The target is a polymerase nucleotidyl transferase domain-containing protein from the Bacteroidota/Chlorobiota group.

Target sequence: MTDKLNILKDLKYHLQRHYNNTIKDIILFGSQASNTAKSDSDFDILIVLEKDYNRNDENIILDLCYDINLKYNIVINVHFISKTEINSLRGRQPLYTNALSNGIYA

Starting nanobody, numbered sequentially along the chain: EVQLVESGGGLVQAGGSLRLSCAASGFTTSFFYITWYRQAPGKEREWVAAIKRRNKLRYADSVKGRFTISRDNSKNTVYLQMNSLKPEDTAVYYCNVTYGWYQGEQNDYWGQGTQVTVSS

This is the structural model for those sequences.
């Protein structure tokens, strides 16, 4: 728990330094959040953006997430949603509702 | 089908040099992330050098100034030039390539590894 939260906070800081301060939330979900993970399990991470985003934004953030993969010897499986998408059909899908409701927030 | 084959390992005296190659087949385009890792007996695998999007290079502190990662897209091959080798560099070296982990898609690939042994 504490080690995972430290990784999430480091990722948040890294994104804020190099992408900008439009990151609303960084949320760990899936098996790593429920403590059911095997040692090799991916880190499923939902990145909630304040503003709508495009493919270039995704590529920048993926590139920065790769730095964290290297630093902690993990695999981050990245998912994106904007604040406006949360209230749309996309945001009502179980993946997003479960992450938002049950995930570990950085 | 994607396959990676590392080569160029061997036995070398401290202070020497080796060039590792990672030849890729079954790829349709350039991967976005290419990383050399190494693993010494009884230790965790650790990254050594990486190429990220737009040819951005990263090096672990322990190898900066001594190792150089590069790619030759015409040969679909990635290289790790290792100079000023130390006994601490002894490990099996692996190349890893990926498009990135995005929305649950699993797309990373590993080679079998090549042994590097640096004698004092």
């Amino acid at each position: 728990m504490t080690d995972k939260l430290n990784i999430l906070k480091d990722l948040k800081y890294h994104l804020q330094r190099h992408y900008n301060n439009t990151i609303k939330d960084i949320i760990l979900f899936g098996s790593q959040a429920s403590n059911t993970a095997k040692s090799d399990s991916d880190f499923d991470i939902l990145i909630v953006l304040e503003k709508d985003y495009n493919r270039n934004d995704e590529n920048i953030i993926l590139d920065l997430c790769y730095d964290i993969n290297l630093k902690y010897n993990i695999v981050i499986n990245v998912h994106f949603i904007s604040k406006t998408e949360i209230n749309s059909l996309r945001g009502r899908q179980p993946l997003y509702t479960n992450a938002l409701s049950n995930g570990i927030y950085a | 089908e994607v396959q990676l084959v590392e080569s160029g390992g061997g036995l070398v005296q401290a202070g020497g040099s080796l060039r590792l190659s990672c030849a890729a087949s079954g790829f349709t385009t350039s991967f976005f992330y290419i990383t050399w890792y190494r693993q010494a007996p009884g230790k965790e695998r650790e990254w050594v050098a990486a190429i990220k999007r737009r040819n951005k290079l990263r090096y672990a502190d322990s190898v900066k100034g001594r190792f150089t990662i590069s790619r030759d897209n015409s040969k679909n091959t990635v290289y790790l030039q290792m100079n000023s080798l130390k006994p601490e560099d002894t490990a099996v070296y692996y190349c890893n390539v990926t498009y990135g982990w995005y929305q649950g898609e699993q797309n990373d690939y590993w080679g079998q590894g090549t042994q590097v042994t640096v004698s004092s």

All structures and binding effects described here are computed predictions that experiments would have to confirm.

## Candidate 1: K52Y

At first pass, K52Y is predicted to help binding. In the binder's CDR2, Lys52 forms salt bridges with the target's Asp63 and Asp67 and lies against Tyr66. Tyr52 gives up the charge pairing but hydrogen-bonds to the side chain and backbone of Asp67, and its ring covers a helix face from Asp63 to Leu70. That broader fit probably outweighs the lost salt bridges. This candidate becomes the running best.

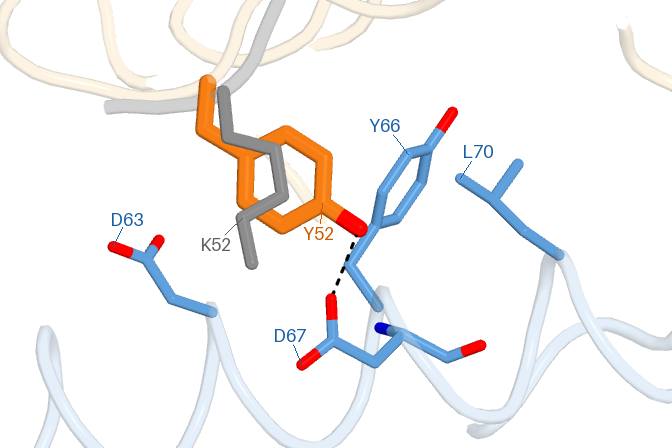
K52Y beside the target's Asp63, Tyr66, Asp67 and Leu70, with the old side chain gray, the new one orange and target residues blue. In every panel, a dashed line is a polar contact in that particular model; the discussion ignores those that don't recur across predictions.

## Candidate 2: Q106K

The predicted consequence of Q106K is essentially unchanged binding. Gln106, in the binder's CDR3, only grazes the target's Asp42, and Lys106 finds no lasting partner. A positive charge near an acid apparently earns little unless the two actually pair. The running best stays as it is.

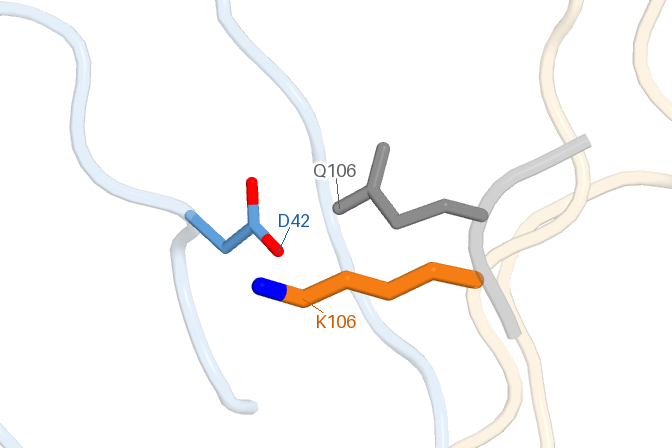
Q106K near the target's Asp42.

## Candidate 3: Y33V + Y52R + R58A

The computed verdict on Y33V + Y52R + R58A is strongly destabilizing for binding. No reliable complex emerges, so only the old contacts can be read. The binder's Tyr33, in CDR1, rests on the target's Leu62, Asp63 and Tyr66 and hydrogen-bonds to Asp63. Tyr52 covers the same helix, and Arg58 in CDR2 pairs with its Asp67. Removing both rings and a salt bridge plausibly leaves too little to hold the helix, and the swaps are discarded.

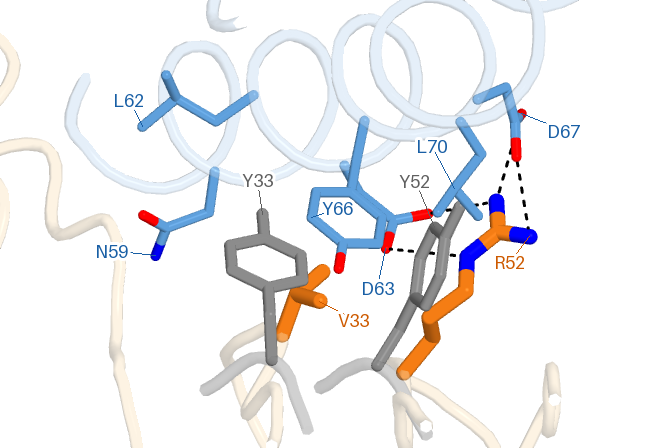
Y52R and Y33V with the target's Leu62, Asp63, Tyr66, Asp67 and Leu70.

## Candidate 4: Y102N

Engineered into the running best, Y102N is predicted to preserve binding. At this stage Tyr102 of CDR3 merely brushes the target's Asn77 and Val78, and Asn102 makes no persistent contact. The neighboring Gln103 picks up the target's Glu58 and His79, with no net benefit. The ring seems dispensable here, but the swap is not kept.

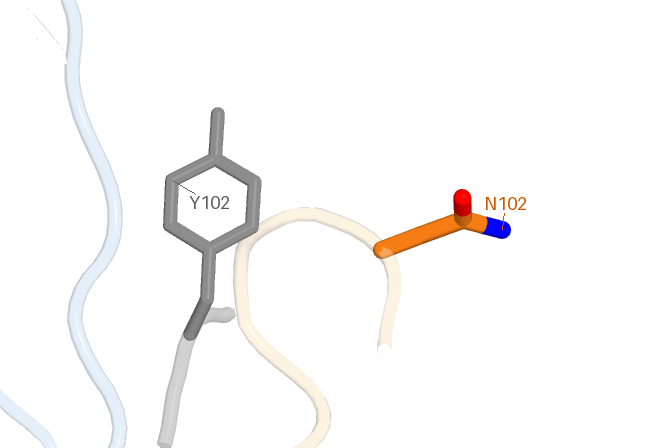
Y102N, with the old binder laid onto the new pose and no target residue close enough to draw.

## Candidate 5: Y33F + R58E

A first look at Y33F + R58E predicts much weaker binding. The pair yields no trustworthy bound structure. Phe33 lacks the hydroxyl that lets Tyr33 hydrogen-bond to the target's Asp63, while the binder's Glu58 puts an acid where arginine paired with the target's Asp67. Repulsion is a reasonable suspect, although this candidate cannot separate the swaps. The running best is unchanged.

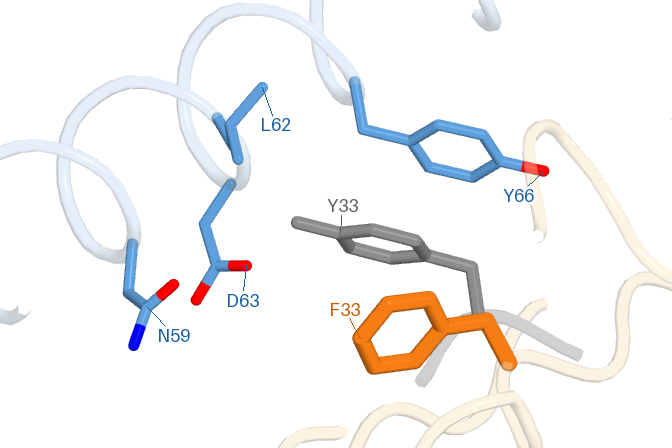
Y33F, laid onto the earlier design's pose, beside the target's Asn59, Leu62, Asp63 and Tyr66.

## Candidate 6: R53I + Y102T + Q103S

R53I + Y102T + Q103S results in stronger predicted binding. All three old side chains sit only loosely against the target. In CDR2, Ile53 now settles against the target's Asn59 and hydrogen-bonds through its backbone to Asp63, which the adjacent Arg54 also comes to touch. In CDR3, Thr102 meets the target's Glu58, while Ser103 stays free. Shorter side chains may let the loops seat more closely, though no single swap can take the credit. All three enter the running best.

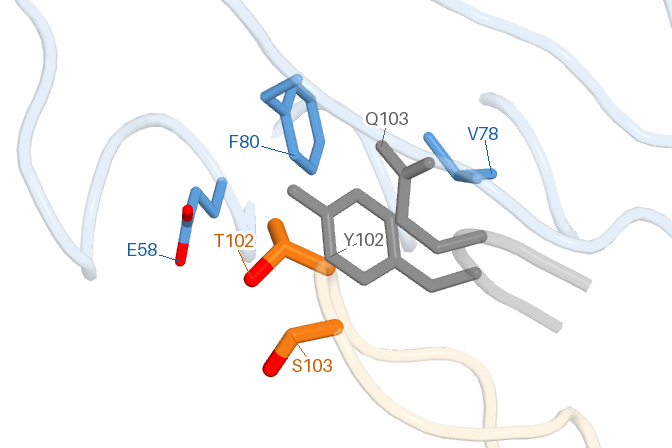
Y102T and Q103S near the target's Glu58, Val78 and Phe80, with the old binder laid onto the new pose.

## Candidate 7: Y33F + D108A

The variant Y33F + D108A is computed to stabilize binding. Phe33 loses tyrosine's hydrogen bonds but keeps the ring against the target's Leu62, Asp63 and Tyr66. In CDR3, Asp108 only skims the target's Val75, and Ala108 has no regular partner. Elsewhere, the binder's Ile53 reaches Leu62, Lys56 pairs with Asp67, and Trp101 rests on Val78.

Either swap could drive the gain, and both join the running best. Since Phe33 is tolerated here, R58E looks the likelier cause of the loss in candidate 5.

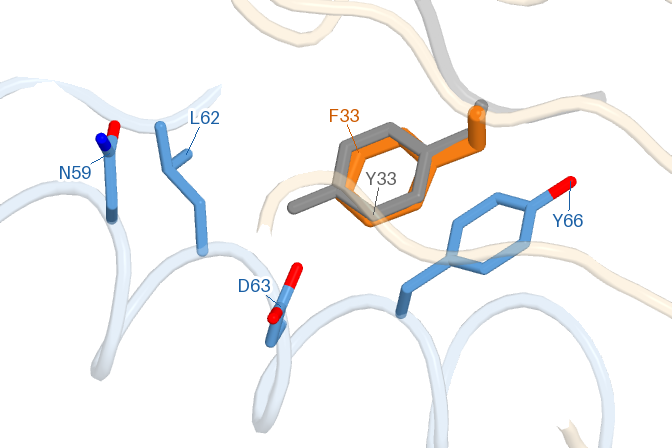
Y33F against the target's Asn59, Leu62, Asp63 and Tyr66.

## Candidate 8: Y52R + W101F

Introduced into the running best, Y52R + W101F is predicted to loosen binding greatly. Arg52 forms salt bridges with the target's Asp63 and Asp67 but no longer covers Leu70. In CDR3, Trp101 spans a hydrophobic patch of the target's Leu62, Val78 and Phe80, whereas the smaller Phe101 just grazes Glu58. The binder moves, and its Ile53 and Arg54 lose contacts along the helix. New salt bridges apparently cannot replace the lost packing, and the pair is dropped.

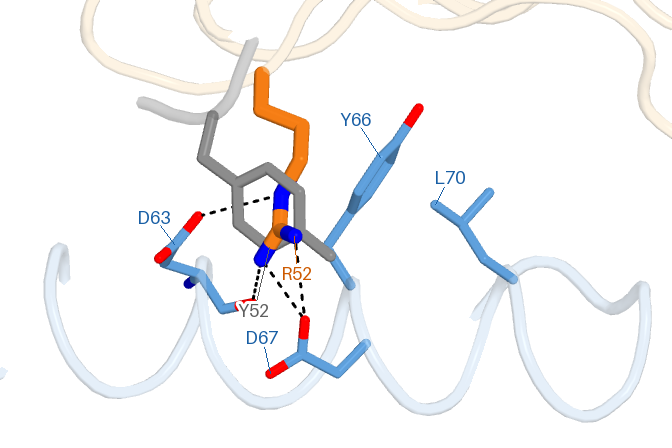
Y52R with the target's Asp63, Tyr66, Asp67 and Leu70.

## Candidate 9: F31M + I53D + R54K

On first inspection, F31M + I53D + R54K is expected to hurt binding badly. Phe31 of CDR1 lies against the target's Arg55 and Asn59, and Arg54 against Asn59, Ile60 and Asp63. Neither Met31 nor Lys54 maintains any contact. Asp53 trades isoleucine's packing for a negative charge close to the target's Asp63, and the binder changes position. Repulsion and lost packing probably both contribute, and none of the swaps is kept.

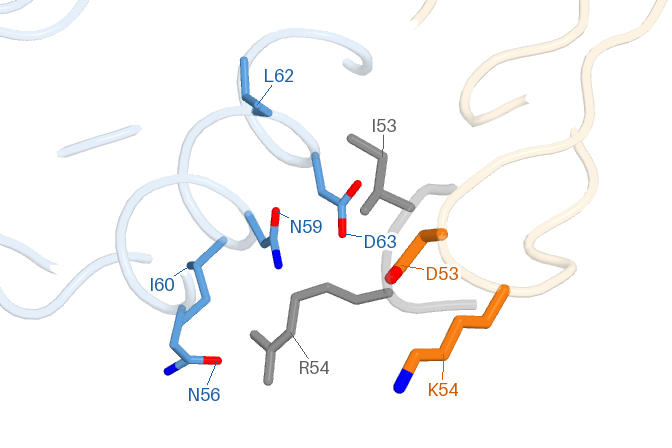
I53D and R54K near the target's Asn59, Ile60, Leu62 and Asp63.

## Candidate 10: F31L + F33N + Q106T

The modelled consequence of F31L + F33N + Q106T is greatly weakened binding. Leu31 loses touch with the target's Arg55 and Asn59. Asn33 hydrogen-bonds to Asp63 and still meets Tyr66, but leaves Leu62. Thr106, replacing a largely idle glutamine, hydrogen-bonds to the backbone of the target's Val78, yet the binder slides and its Trp101 comes off Leu62 and Val78. Added hydrogen bonds seem a poor exchange for the CDR1 rings, and the running best stands.

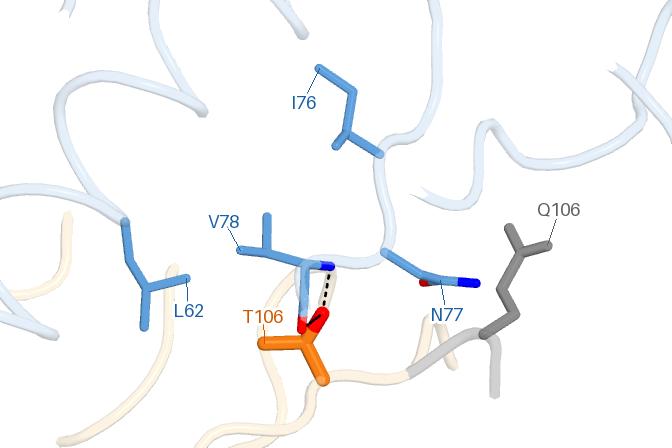
Q106T near the target's Leu62, Ile76, Asn77 and Val78, with the old binder laid onto the new pose.

## Candidate 11: Y52K + I53Y + W101I

For Y52K + I53Y + W101I, the predicted verdict is severely destabilized binding. Lys52 restores the original salt bridges to the target's Asp63 and Asp67 at the expense of Leu70. Tyr53 keeps Asn59 but not Leu62, and Ile101 scarcely reaches the patch that tryptophan covered. The binder reorients, and its Arg54 loses its hold on the helix. As in candidate 8, changing Tyr52 and Trp101 together appears costly, so the swaps are set aside.

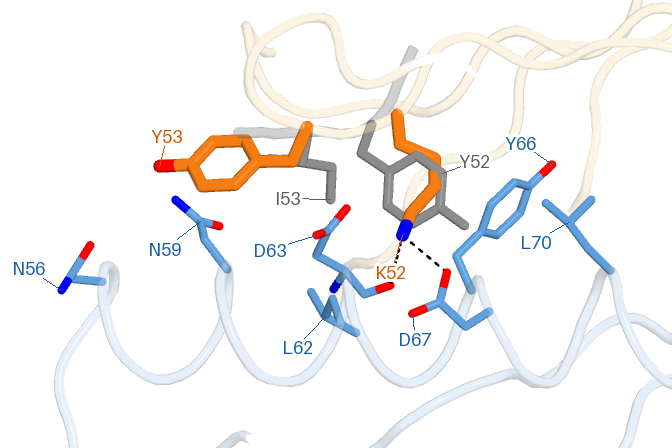
Y52K and I53Y along the target's Asn59, Leu62, Asp63, Tyr66, Asp67 and Leu70.

## Candidate 12: F31L + T35K

Built into the running best, F31L + T35K is predicted to loosen binding sharply. No dependable binding arrangement is found. The swaps remove Phe31's ring from the target's Arg55 and Asn59, and replace Thr35, a CDR1 residue that hydrogen-bonds to the target's Tyr66. A long, charged lysine may not fit where a short threonine does, but either swap could be responsible. Neither is retained.

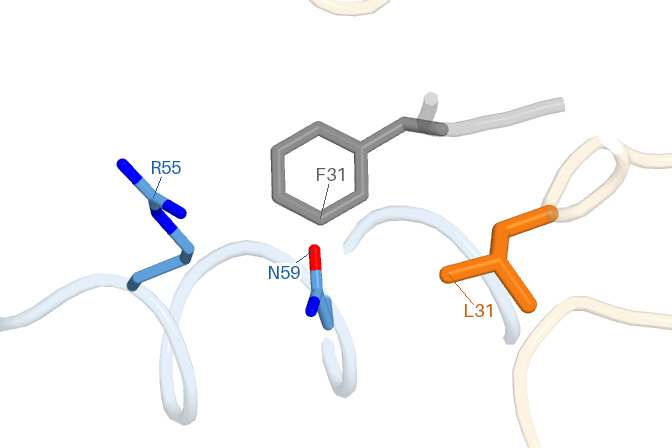
F31L, laid onto the earlier design's pose, beside the target's Arg55 and Asn59.

## Candidate 13: F33I + Y52H + K56L

A quick assessment of F33I + Y52H + K56L predicts weaker binding. Ile33 keeps only the target's Tyr66. His52 still touches Asp63 and hydrogen-bonds to Asp67, but its smaller ring misses Tyr66 and Leu70. Leu56, in CDR2, cannot continue lysine's salt bridge to Asp67, and the binder's Trp101 also loses Leu62 and Val78. Thinner coverage of the target probably explains the decline. The running best holds.

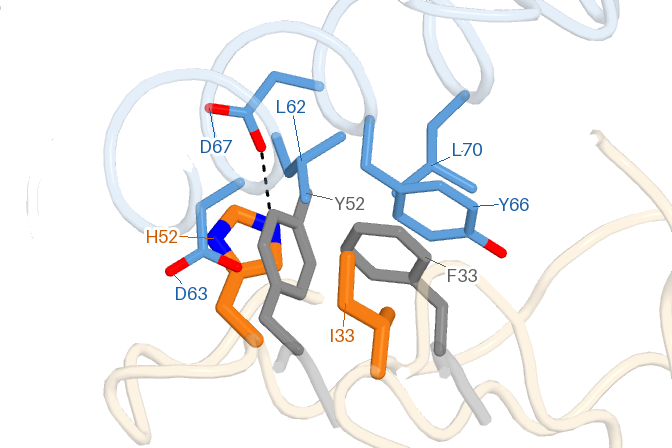
Y52H and F33I with the target's Leu62, Asp63, Tyr66, Asp67 and Leu70.

## Candidate 14: F33Y + I53S

F33Y + I53S leaves predicted binding about the same. Tyr33 keeps the ring contacts and regains hydrogen bonds to the target's Asp63 and the backbone of Leu62. Ser53 gives up packing against Asn59 and Leu62 for a hydrogen bond to Asp63, while the binder's Arg54 lets go of that aspartate. Gains and losses may cancel, and either ring seems workable at position 33. The running best keeps Phe33 and Ile53.

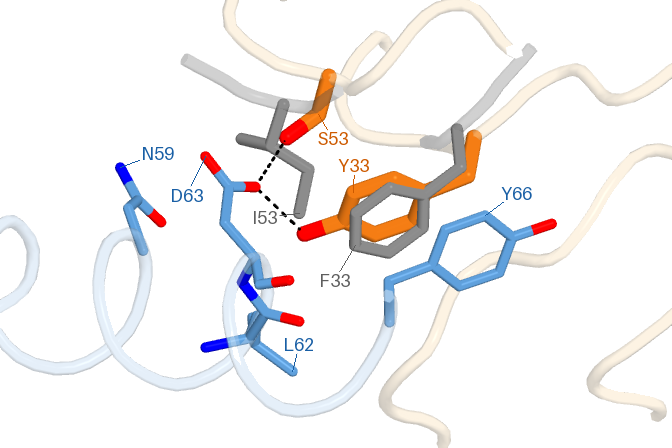
F33Y and I53S beside the target's Asn59, Leu62, Asp63 and Tyr66.

## Candidate 15: F31N + T35E + S103V

The variant F31N + T35E + S103V is computed to be highly destabilizing for binding. It gives no credible complex. Ser103 has no regular target contact to lose, so suspicion falls on CDR1. Asn31 removes the ring that meets the target's Arg55 and Asn59, and Glu35 puts a longer, charged group where threonine hydrogen-bonds to Tyr66. The swaps are not carried forward.

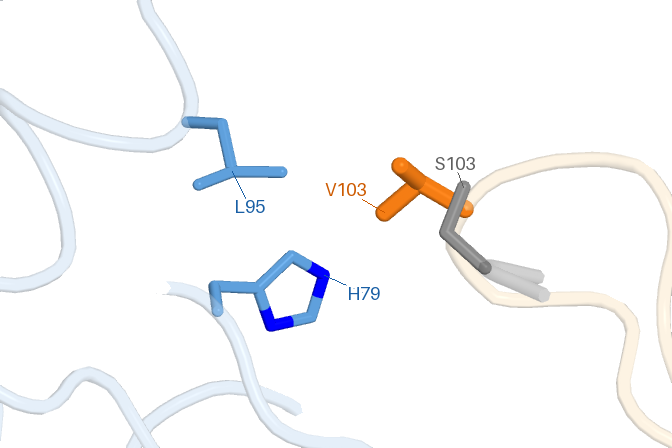
S103V, laid onto the earlier design's pose, near the target's His79 and Leu95.

## Candidate 16: F31T + Y52I

Placed in the running best, F31T + Y52I is expected to loosen binding. Thr31 replaces ring packing with a hydrogen bond to the target's Arg55. Ile52 touches only Asp63, losing Tyr66, Asp67 and Leu70. The binder's Lys56 also loses its salt bridge, and Trp101 leaves the target's Val78. Short, branched side chains seem unable to span these surfaces, and the pair is rejected.

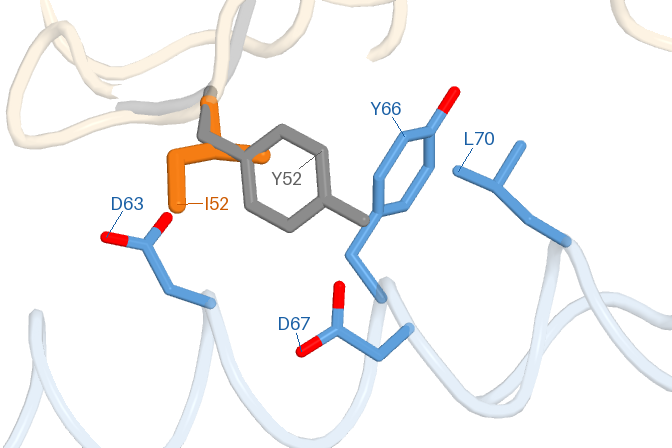
Y52I beside the target's Asp63, Tyr66, Asp67 and Leu70.

## Candidate 17: Y52N

At first pass, Y52N is predicted to hurt binding greatly. Asn52 hydrogen-bonds to the target's Asp63 and touches Tyr66, but no longer engages Asp67 or Leu70. The binder settles differently, with its framework Trp47 engaging the target's Asn73 while Ile53 and Arg54 lose helix contacts. This lone swap suggests that Tyr52 helps position all of CDR2, and the tyrosine stays.

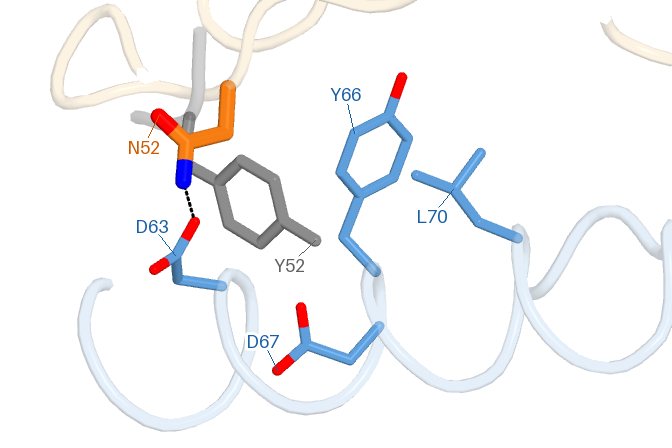
Y52N with the target's Asp63, Tyr66, Asp67 and Leu70.

## Candidate 18: Y52L + R54W

The expected consequence of Y52L + R54W is weakened binding. Leu52 lies against the target's Asp63 and Tyr66 but misses Leu70 and cannot hydrogen-bond to Asp67. Trp54 covers Asn59, Ile60 and Asp63 as arginine did, without the backbone hydrogen bond. The binder's Lys56 switches from Asp67 to Asp63. The loss of tyrosine is the likelier cause, though the swaps are not separated, and neither is kept.

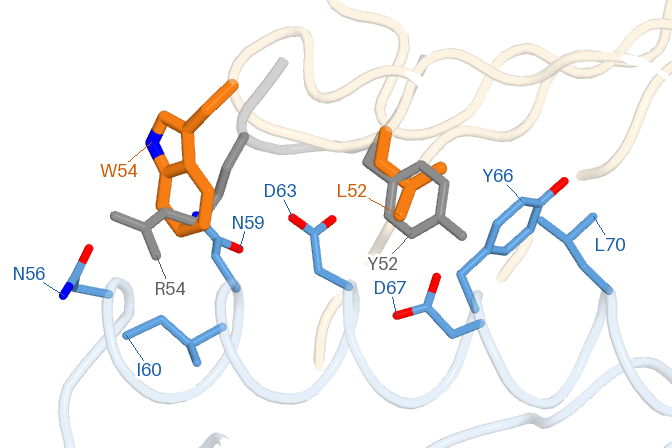
R54W and Y52L along the target's Asn59, Ile60, Asp63, Tyr66, Asp67 and Leu70.

## What the target favors

The overall best is candidate 7, which carries Y33F + K52Y + R53I + Y102T + Q103S + D108A. Its interface is modelled with confidence, and it is predicted to bind far better than the starting nanobody.

Final sequence: EVQLVESGGGLVQAGGSLRLSCAASGFTTSFFFITWYRQAPGKEREWVAAIYIRNKLRYADSVKGRFTISRDNSKNTVYLQMNSLKPEDTAVYYCNVTYGWTSGEQNAYWGQGTQVTVSS

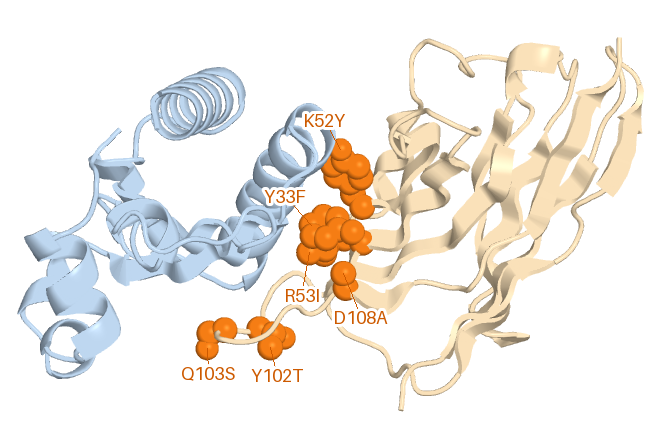
The whole final complex, with the target pale blue, the binder pale orange and the side chains that differ from the start as orange spheres.

The predictions favor broad aromatic coverage of the target's helical surface from Arg55 to Leu70. The clearest preference is tyrosine at binder position 52, which both covers the helix and hydrogen-bonds to Asp67. Position 33 suits phenylalanine or tyrosine against Leu62, Asp63 and Tyr66. Phe31 over Arg55 and Asn59, Trp101 over Leu62, Val78 and Phe80, and a small, polar Thr35 at Tyr66 also appear worth keeping, though they were changed only alongside other positions.

Around these, the predictions favor a compact, uncharged residue at binder position 53, Arg54 along the helix, and basic Lys56 and Arg58 paired with the target's Asp67. Framework Trp47, never varied, rests on Leu70. Binder positions 102, 103, 106 and 108 appear more forgiving.

The changes to avoid, by these predictions, are acids facing the target's Asp63 or Asp67, long charged side chains at binder position 35, and trading a well-seated ring for a salt bridge or an isolated hydrogen bond.